# Mutating a minibinder against a Paenibacillus stress protein

The target was a stress protein from Paenibacillus.

Target sequence: MYEHLVLLKVKDSFTAEQREETVKKALAFKEEVPGILGISAGVIETENPQHKQGFALALRLTFEDKQACLHYDAHPAHQAFLKEVGPYIEEIIIADYPF

Starting minibinder: QSYREILEEMKGLLRERLDEIARELRLSEEDKRELIEWLDDVFAYMREKYEEYVRNGELDEDELLDLTEEDMEPYYASFAKSMLSWAAYLVRRR

Backbone model:
């Protein structure tokens, strides 16, 4: 199995409503992209600023294998998501690992 | 038939769907032009990523061909859904 973790730091202009909509769009990948075994996404509620480091959104995708993750990366649903959210992204942290 | 040829065939079908969406939503010529640019950009991104992964040995070209043939209908459907969503955004911002 292969895990894909994403943390997004977004501009203040990206409203709370837009953040919740982004979470819903990410969750829809489960139905659109082959090879996703599980997905979760949410608005980060971490209270300690030193732990949160200003990150606002988290995504976790579990893939069947690394190849499924690479197919997701190339998938048009993923690119469409990036075109909608990308202008508001200030920083991104990605952690990919097999398990 | 190569995965590149399969992808170009899918792009052609998506361009036909784009023309239908443009008529259904009554897109201005400017908005239709932006939708065409969106389609070109998203498709170029997909092609570039697959070429990179094949070049780097992270995806097997034969395995990629099998996947795109088996998953072509879901790929088309997902792409068409995203394209419609983008077209609706263009209408709303006007």
């Amino acid at each position: 199995m292969y895990e894909h973790l994403v943390l997004l730091k977004v501009k203040d202009s990206f409203t709370a409503e837009q953040r919740e909509e982004t979470v819903k769009k990410a969750l829809a990948f489960k139905e659109e992209v082959p090879g996703i075994l599980g997905i979760s996404a949410g608005v980060i509620e971490t209270e300690n600023p030193q732990h949160k480091q200003g990150f606002a959104l988290a995504l976790r995708l579990t893939f069947e294998d690394k190849q499924a993750c690479l197919h997701y990366d190339a998938h048009p649903a993923h690119q469409a998501f990036l075109k909608e959210v990308g202008p508001y992204i200030e920083e991104i942290i990605i952690a990919d690992y097999p398990f | 038939q190569s995965y590149r040829e399969i992808l170009e065939e899918m792009k052609g079908l998506l361009r036909e769907r784009l023309d239908e969406i443009a008529r259904e939503l009554r897109l201005s010529e400017e908005d239709k032009r932006e939708l065409i640019e969106w389609l070109d950009d998203v498709f170029a991104y997909m092609r570039e990523k697959y070429e990179e992964y094949v070049r780097n040995g992270e995806l097997d070209e034969d395995e990629l061909l099998d996947l795109t043939e088996e998953d072509m209908e879901p790929y088309y459907a997902s792409f068409a859904k995203s394209m419609l969503s983008w077209a609706a955004y263009l209408v709303r911002r006007r």

All structures and effects on binding described here came from computational prediction, and none were measured in a laboratory.

## Step 1: Y45V, E63R, L67Q

This variant was predicted to diminish binding sharply relative to the starting design, its parent. Binder Tyr45 in helix 2 had rested against target Gln79, while in helix 3 Leu67 had met target His71 and Glu63 had grazed target Gln67. No reliable complex emerged afterward. Shrinking one side chain and making another polar may have removed too much packing surface.

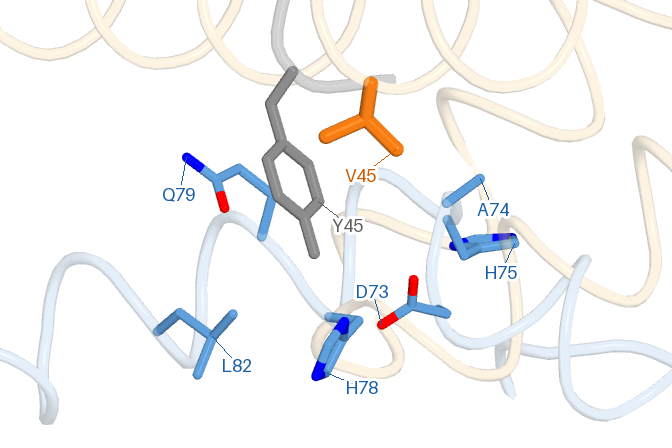
Y45V on the parent's pose near target Gln79 and Leu82, with the old side chain gray, the new one orange and target residues blue. Throughout, dashed lines are the polar contacts of just the one model drawn; only those that persist from model to model count as bonds in the text.

## Step 2: E58L, E63S, K81Y

The result was expected to be a much weaker binder, and its placement on the target was uncertain. In the parent, the binder's loop residue Glu58 had formed a salt bridge with target Lys66, and its helix 3 residue Lys81 had paired with target Glu32. Neither leucine nor tyrosine can supply those charges, which possibly contributed.

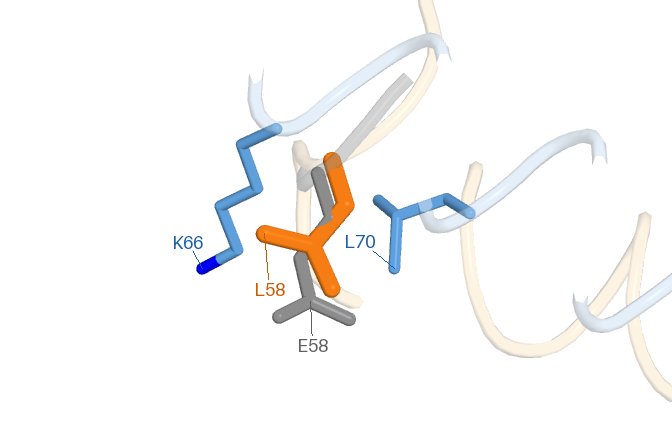
E58L on the parent's pose, with target Lys66 and Leu70.

## Step 3: E58Q, L59R, L64V

These mutations were predicted to diminish binding greatly, leaving no trustworthy complex. E58Q neutralized the partner of target Lys66, and L59R put a positive charge where the binder's loop had lain against target Gln67 and Leu70. That plausibly suited neither the hydrophobic leucine nor the nearby lysine. Binder Leu64 had only brushed target His71.

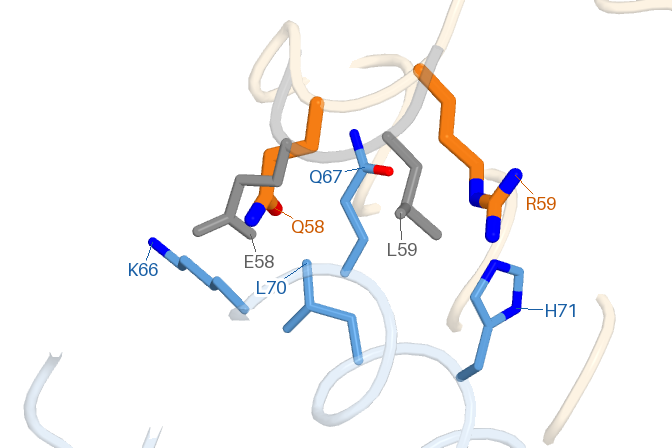
L59R and E58Q on the parent's pose, with target Lys66, Gln67 and Leu70.

## Step 4: K49R, Y53R, K81I

A far weaker binder was expected from this set. In helix 2, binder Lys49 had formed a salt bridge with target Asp73, and Tyr53 had hydrogen-bonded to that aspartate while covering target Leu70. Arginines might seem natural beside an acid, but no dependable arrangement was found. Losing the ring over Leu70 may have mattered, as may losing binder Lys81's pairing with target Glu32.

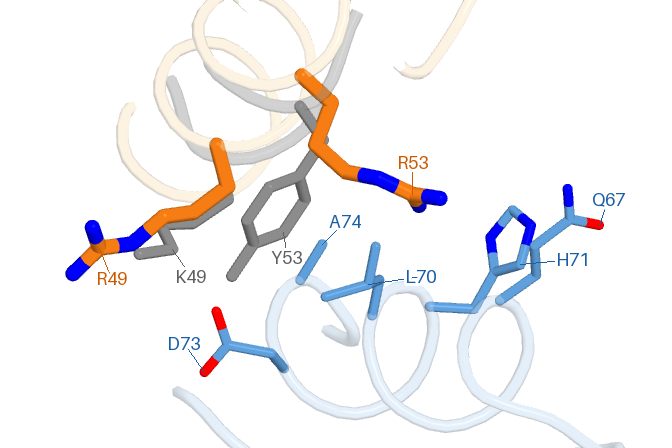
K49R and Y53R on the parent's pose, with target Leu70, Asp73 and Ala74.

## Step 5: D41E, D71N, F79M

Here the mutations were predicted to diminish binding heavily, and the binder could not be placed with confidence. Its Asp41 in helix 2 had paired with target Lys83; in helix 3, Phe79 had sat against target Pro76 and Asp71 had skimmed target Pro34. Aromatic rings stack well on proline, so flexible methionine may have been a poor substitute.

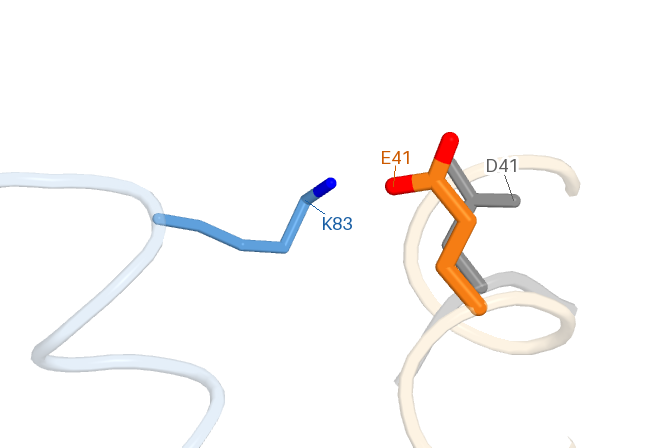
D41E on the parent's pose, with target Lys83.

## Step 6: V42Y, Y45R, F79L

This combination was expected to be a much weaker binder and gave no convincing complex. Binder Val42 in helix 2 had fitted against target Pro76 and Gln79, where tyrosine may have been too bulky. The binder also gave up the rings of Tyr45 and Phe79, which had covered that same patch.

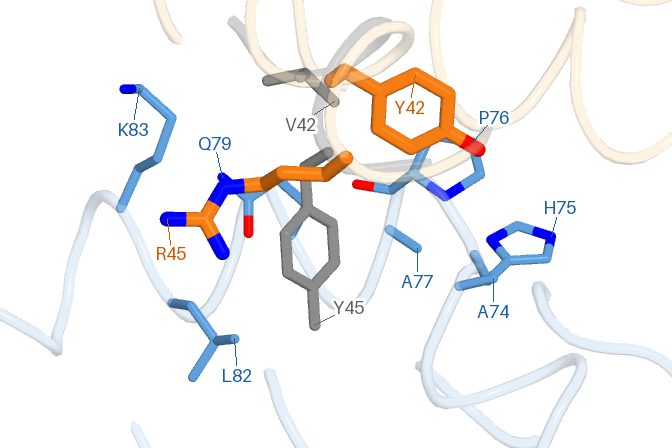
V42Y and Y45R on the parent's pose, with target Pro76, Gln79 and Lys83.

## Step 7: K49T, P74E, S82L

Together these were predicted to boost binding, and the variant became the parent. Binder Thr49 gave up the lysine's salt bridge but sat against target Asp73 and Ala74. In helix 3, Ser82 had only grazed target Ala77 and Ala80, whereas Leu82 settled against both and against target Pro76. Binder Glu74 lightly touched target Pro34, and Trp86 lost contact with target Glu84.

Better coverage of small nonpolar residues was a plausible source of the gain, though no mutation was tested alone.

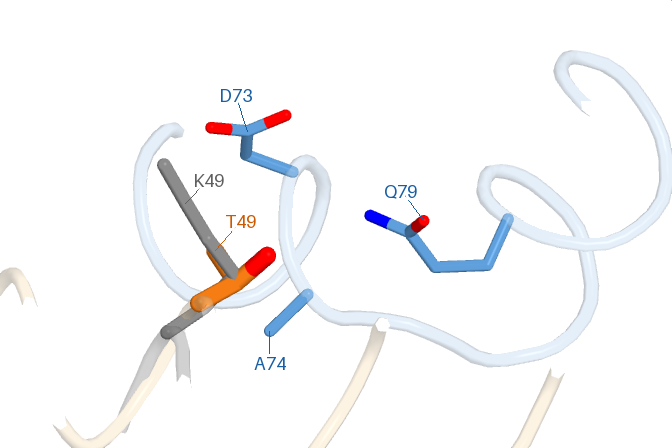
K49T with target Asp73, Ala74 and Gln79.

## Step 8: M46A, Y53M, Y75L

Against the new parent, this set was predicted to diminish binding severely, with no credible docking. Binder Met46 in helix 2 and Tyr75 in helix 3 had both leaned on target Pro76, and Tyr75 on His75 too. Trimming them probably left a gap, while Y53M removed the ring and hydroxyl that had engaged target Leu70 and Asp73.

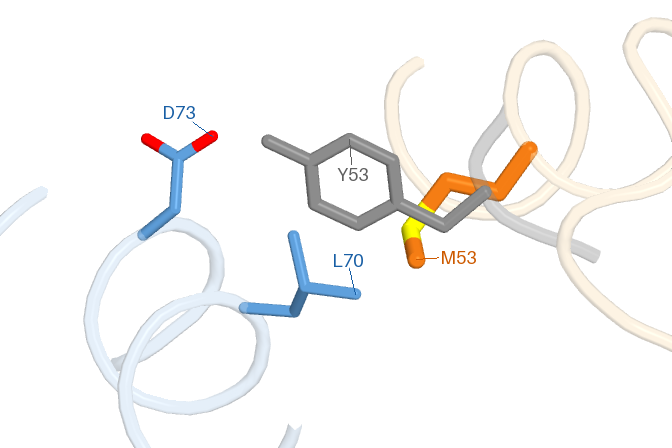
Y53M on the parent's pose, with target Leu70 and Asp73.

## Step 9: V42Y, L59D, F79V

The variant was expected to be a far weaker binder, and its position was unresolved. Binder Val42 had nestled against target Gln79 and Ala80, Leu59 against target Gln67, Leu70 and His71, and Phe79 against target Pro76. Crowding the first site, charging the second and hollowing out the third could each have hurt.

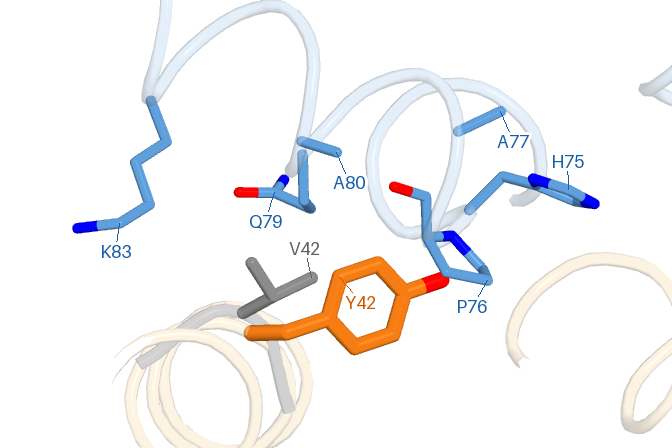
V42Y on the parent's pose, with target Pro76, Gln79 and Ala80.

## Step 10: Y45M, E58D, D60S

These mutations were predicted to boost binding greatly and were carried forward. Where binder Tyr45 had met only target Gln79, Met45 also reached target Leu82 and Lys83, perhaps because a flexible chain could follow the surface better than a ring. In the binder's loop, Asp58 did not keep the salt bridge to target Lys66, and position 60 still made no lasting contact.

Other contacts rearranged as well. Binder Glu70 and Asp71 gained hydrogen bonds to target Gln67 and His71, respectively, while binder Tyr50 let go of His71. The gain therefore could not be assigned to methionine alone.

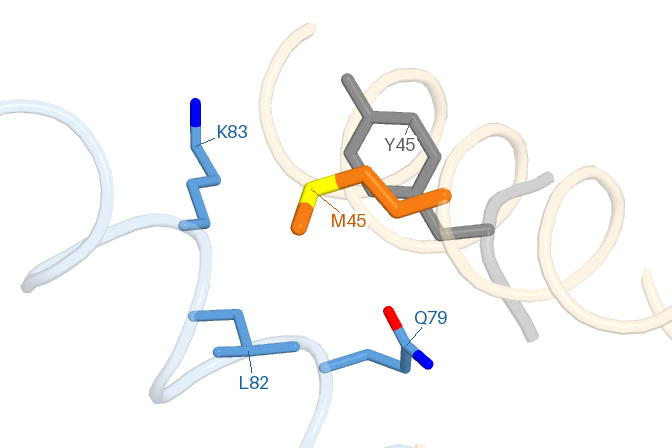
Y45M with target Gln79, Leu82 and Lys83.

## Step 11: Y50F, E52R, E70K

Binding was predicted to stay about the same, so the parent was retained. Binder Phe50 rested on target Ala74 as tyrosine had, suggesting that the hydroxyl was dispensable by this stage. Position 52 stayed clear of the target. Binder Lys70 still hydrogen-bonded to target Gln67, whose amide can partner either a donor or an acceptor.

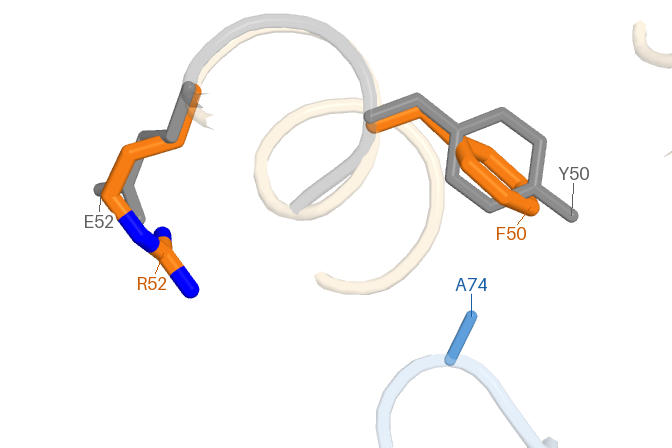
Y50F and E52R, with target Ala74.

## Step 12: L39F, Y53F, L67F

This design was expected to be a stronger binder and became the next parent. Binder Phe53 lost the tyrosine's hydrogen bond to target Asp73 but lay across target Leu70, Asp73 and Ala74. Binder Phe67 covered target Leu70 and His71, where leucine had touched Gln67. Position 39 made no persistent target contact before or after.

Binder Asp58 also formed a salt bridge with target Lys66 and touched Leu70. Enclosing that target leucine between aromatic rings seemed a likely benefit.

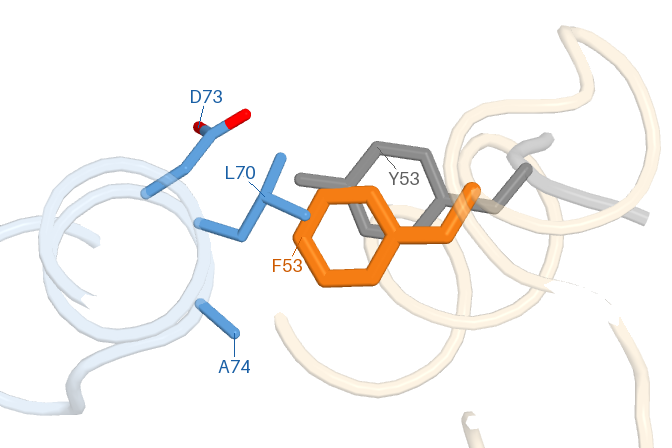
Y53F with target Leu70, Asp73 and Ala74.

## Step 13: F53Y, F67M, E70L

These changes were predicted to diminish binding. Binder Tyr53 added hydrogen bonds to target Asp73 and the backbone of target Leu70, but no longer covered Ala74. Binder Met67 merely brushed target Leu70, and E70L removed the hydrogen bond to target Gln67. The new polar contacts apparently did not make up for these losses.

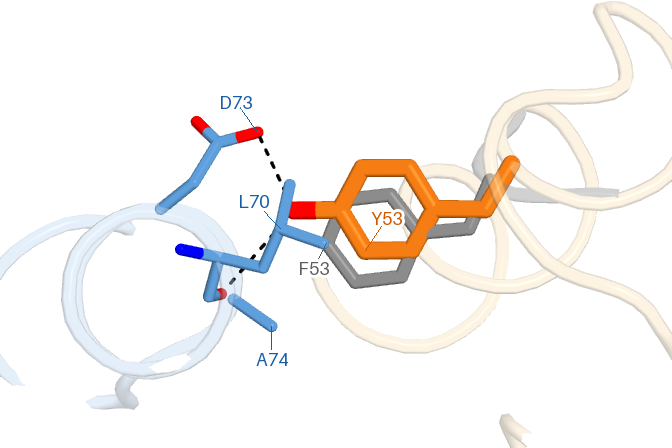
F53Y with target Leu70, Asp73 and Ala74.

## Step 14: T49M, F53L, F67T

A much weaker binder was expected. Binder Met49 stayed against target Asp73 and Ala74 but lacked the hydrogen bond that Thr49 had by now formed with target Gln79. Binder Leu53 reached only target Leu70, and Thr67 hydrogen-bonded to target His71 while leaving Leu70. The salt bridge to target Lys66 also disappeared. Smaller side chains seemed unable to cover the surface the rings had spanned.

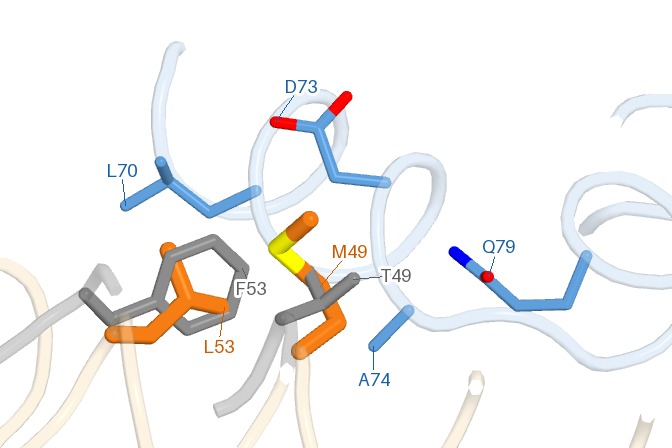
T49M and F53L with target Leu70, Asp73, Ala74 and Gln79.

## Step 15: Y50L, F67L, E70D

This trio was predicted to diminish binding drastically, and no reliable complex formed. The binder lost its rings over target Ala74, Leu70 and His71, and the shorter Asp70 may have fallen short of target Gln67. Leu67 had been workable in earlier parents, so that reversion alone was an unconvincing explanation.

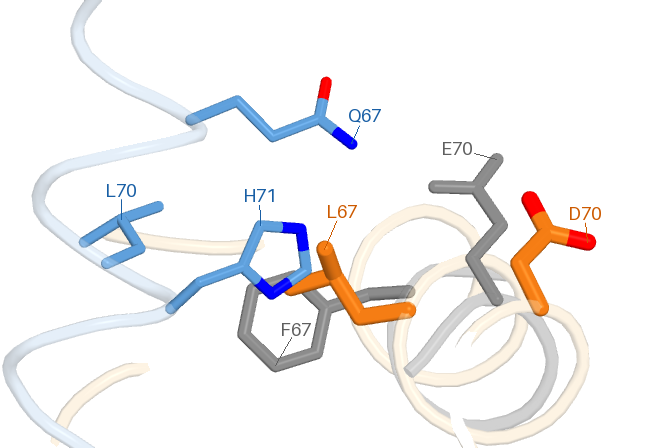
F67L and E70D on the parent's pose, with target Gln67, Leu70 and His71.

## Step 16: M46N, F67Q, L82M

The outcome was expected to be a far weaker binder, with no well-defined placement. Binder Met46 had contacted target Pro76 and Gln79, and Phe67 target Leu70 and His71; polar amides were probably poor replacements at such packing sites. L82M was a milder change, facing target Pro76 and Ala80.

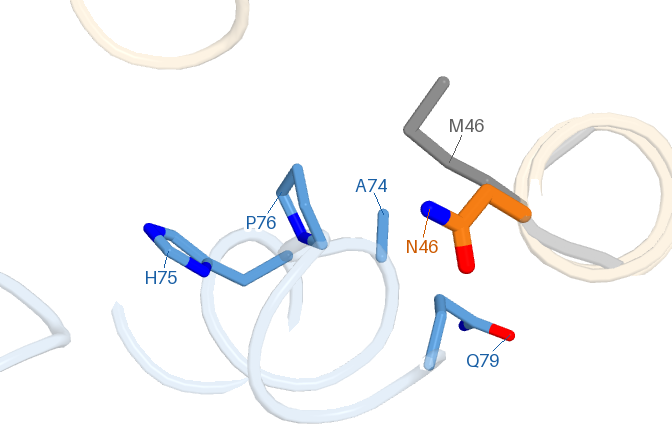
M46N on the parent's pose, with target Pro76 and Gln79.

## Step 17: F53L, E74L, Y75H

These mutations were predicted to diminish binding markedly. The binder shifted, and none of the new side chains held a lasting contact. Its Glu74 had touched target Pro34 and hydrogen-bonded to target His75. Its Tyr75 had spanned target Ala74, His75 and Pro76 while bonding to the backbone of His71. Removing these anchors along with the Phe53 ring may have let the binder slip.

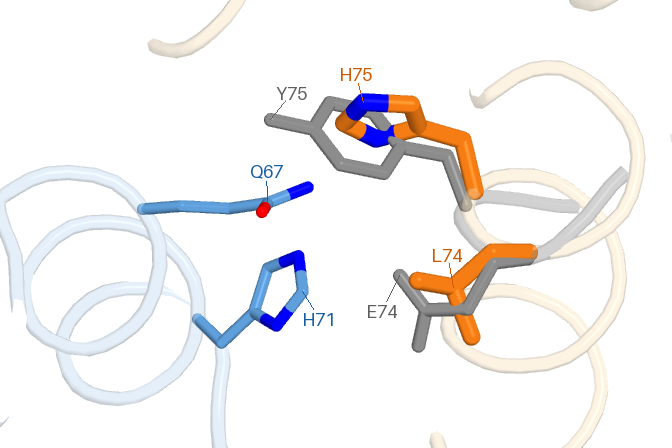
Y75H and E74L with target Gln67 and His71, the parent overlaid on the variant's pose.

## Step 18: M45Q, F67L, D71A

This variant was expected to be a much weaker binder, and all the mutated positions disengaged. Binder Gln45 did not reproduce methionine's contacts with target Gln79, Leu82 and Lys83, perhaps because it was too polar. Binder Leu67 left target Leu70 and His71, and Ala71 could not supply the aspartate's hydrogen bond to His71.

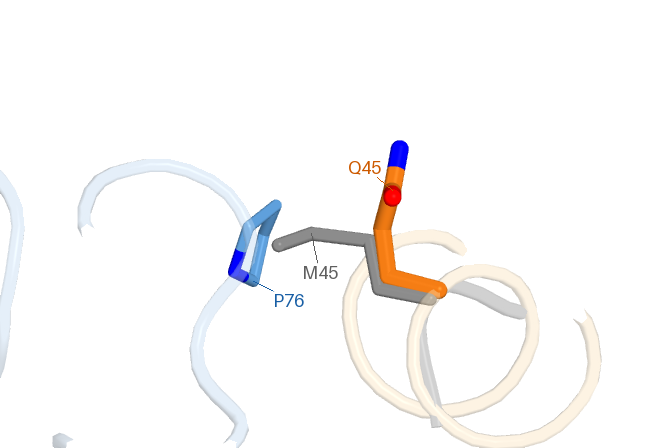
M45Q with target Pro76, the parent overlaid on the variant's pose.

## What the predictions favor for this target

The best design came from step 12 and carried L39F, Y45M, K49T, Y53F, E58D, D60S, L67F, P74E and S82L. It had a confidently modelled interface and was expected to be a much stronger binder than the start.

Final sequence: QSYREILEEMKGLLRERLDEIARELRLSEEDKRELIEWFDDVFAMMRETYEEFVRNGDLSEDELLDFTEEDMEEYYASFAKLMLSWAAYLVRRR

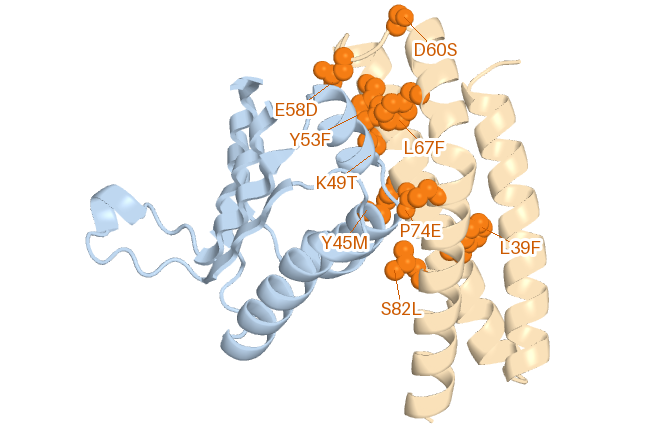
The final complex, with the target pale blue, the binder pale orange and side chains that differ from the start as orange spheres.

The predictions favored broad nonpolar coverage of the target's helical surface from Leu70 to Lys83. Around target Leu70, His71 and Ala74, that meant aromatic rings at binder positions 50, 53 and 67, backed by Leu59 in the loop. Target Pro76 was enclosed by binder Met46, Tyr75, Phe79 and Leu82. Toward target Gln79 and Lys83, the preferred design used compact Val42 and flexible Met45, with Trp38 alongside.

Polar residues completed the fit. Binder Asp41 and Asp58 paired with target Lys83 and Lys66, while binder Thr49, Asp71 and Glu74 hydrogen-bonded to target Gln79, His71 and His75, respectively. Binder position 70 could reach target Gln67 with either glutamate or lysine.

The predictions argued against replacing the rings at binder positions 50, 53, 67, 75 and 79 with smaller side chains, enlarging Val42 to tyrosine, charging Leu59, or making Met45 and Met46 polar. Extra hydrogen bonds did not appear to compensate for lost packing. Because every step changed several residues, these preferences are inferences from combinations.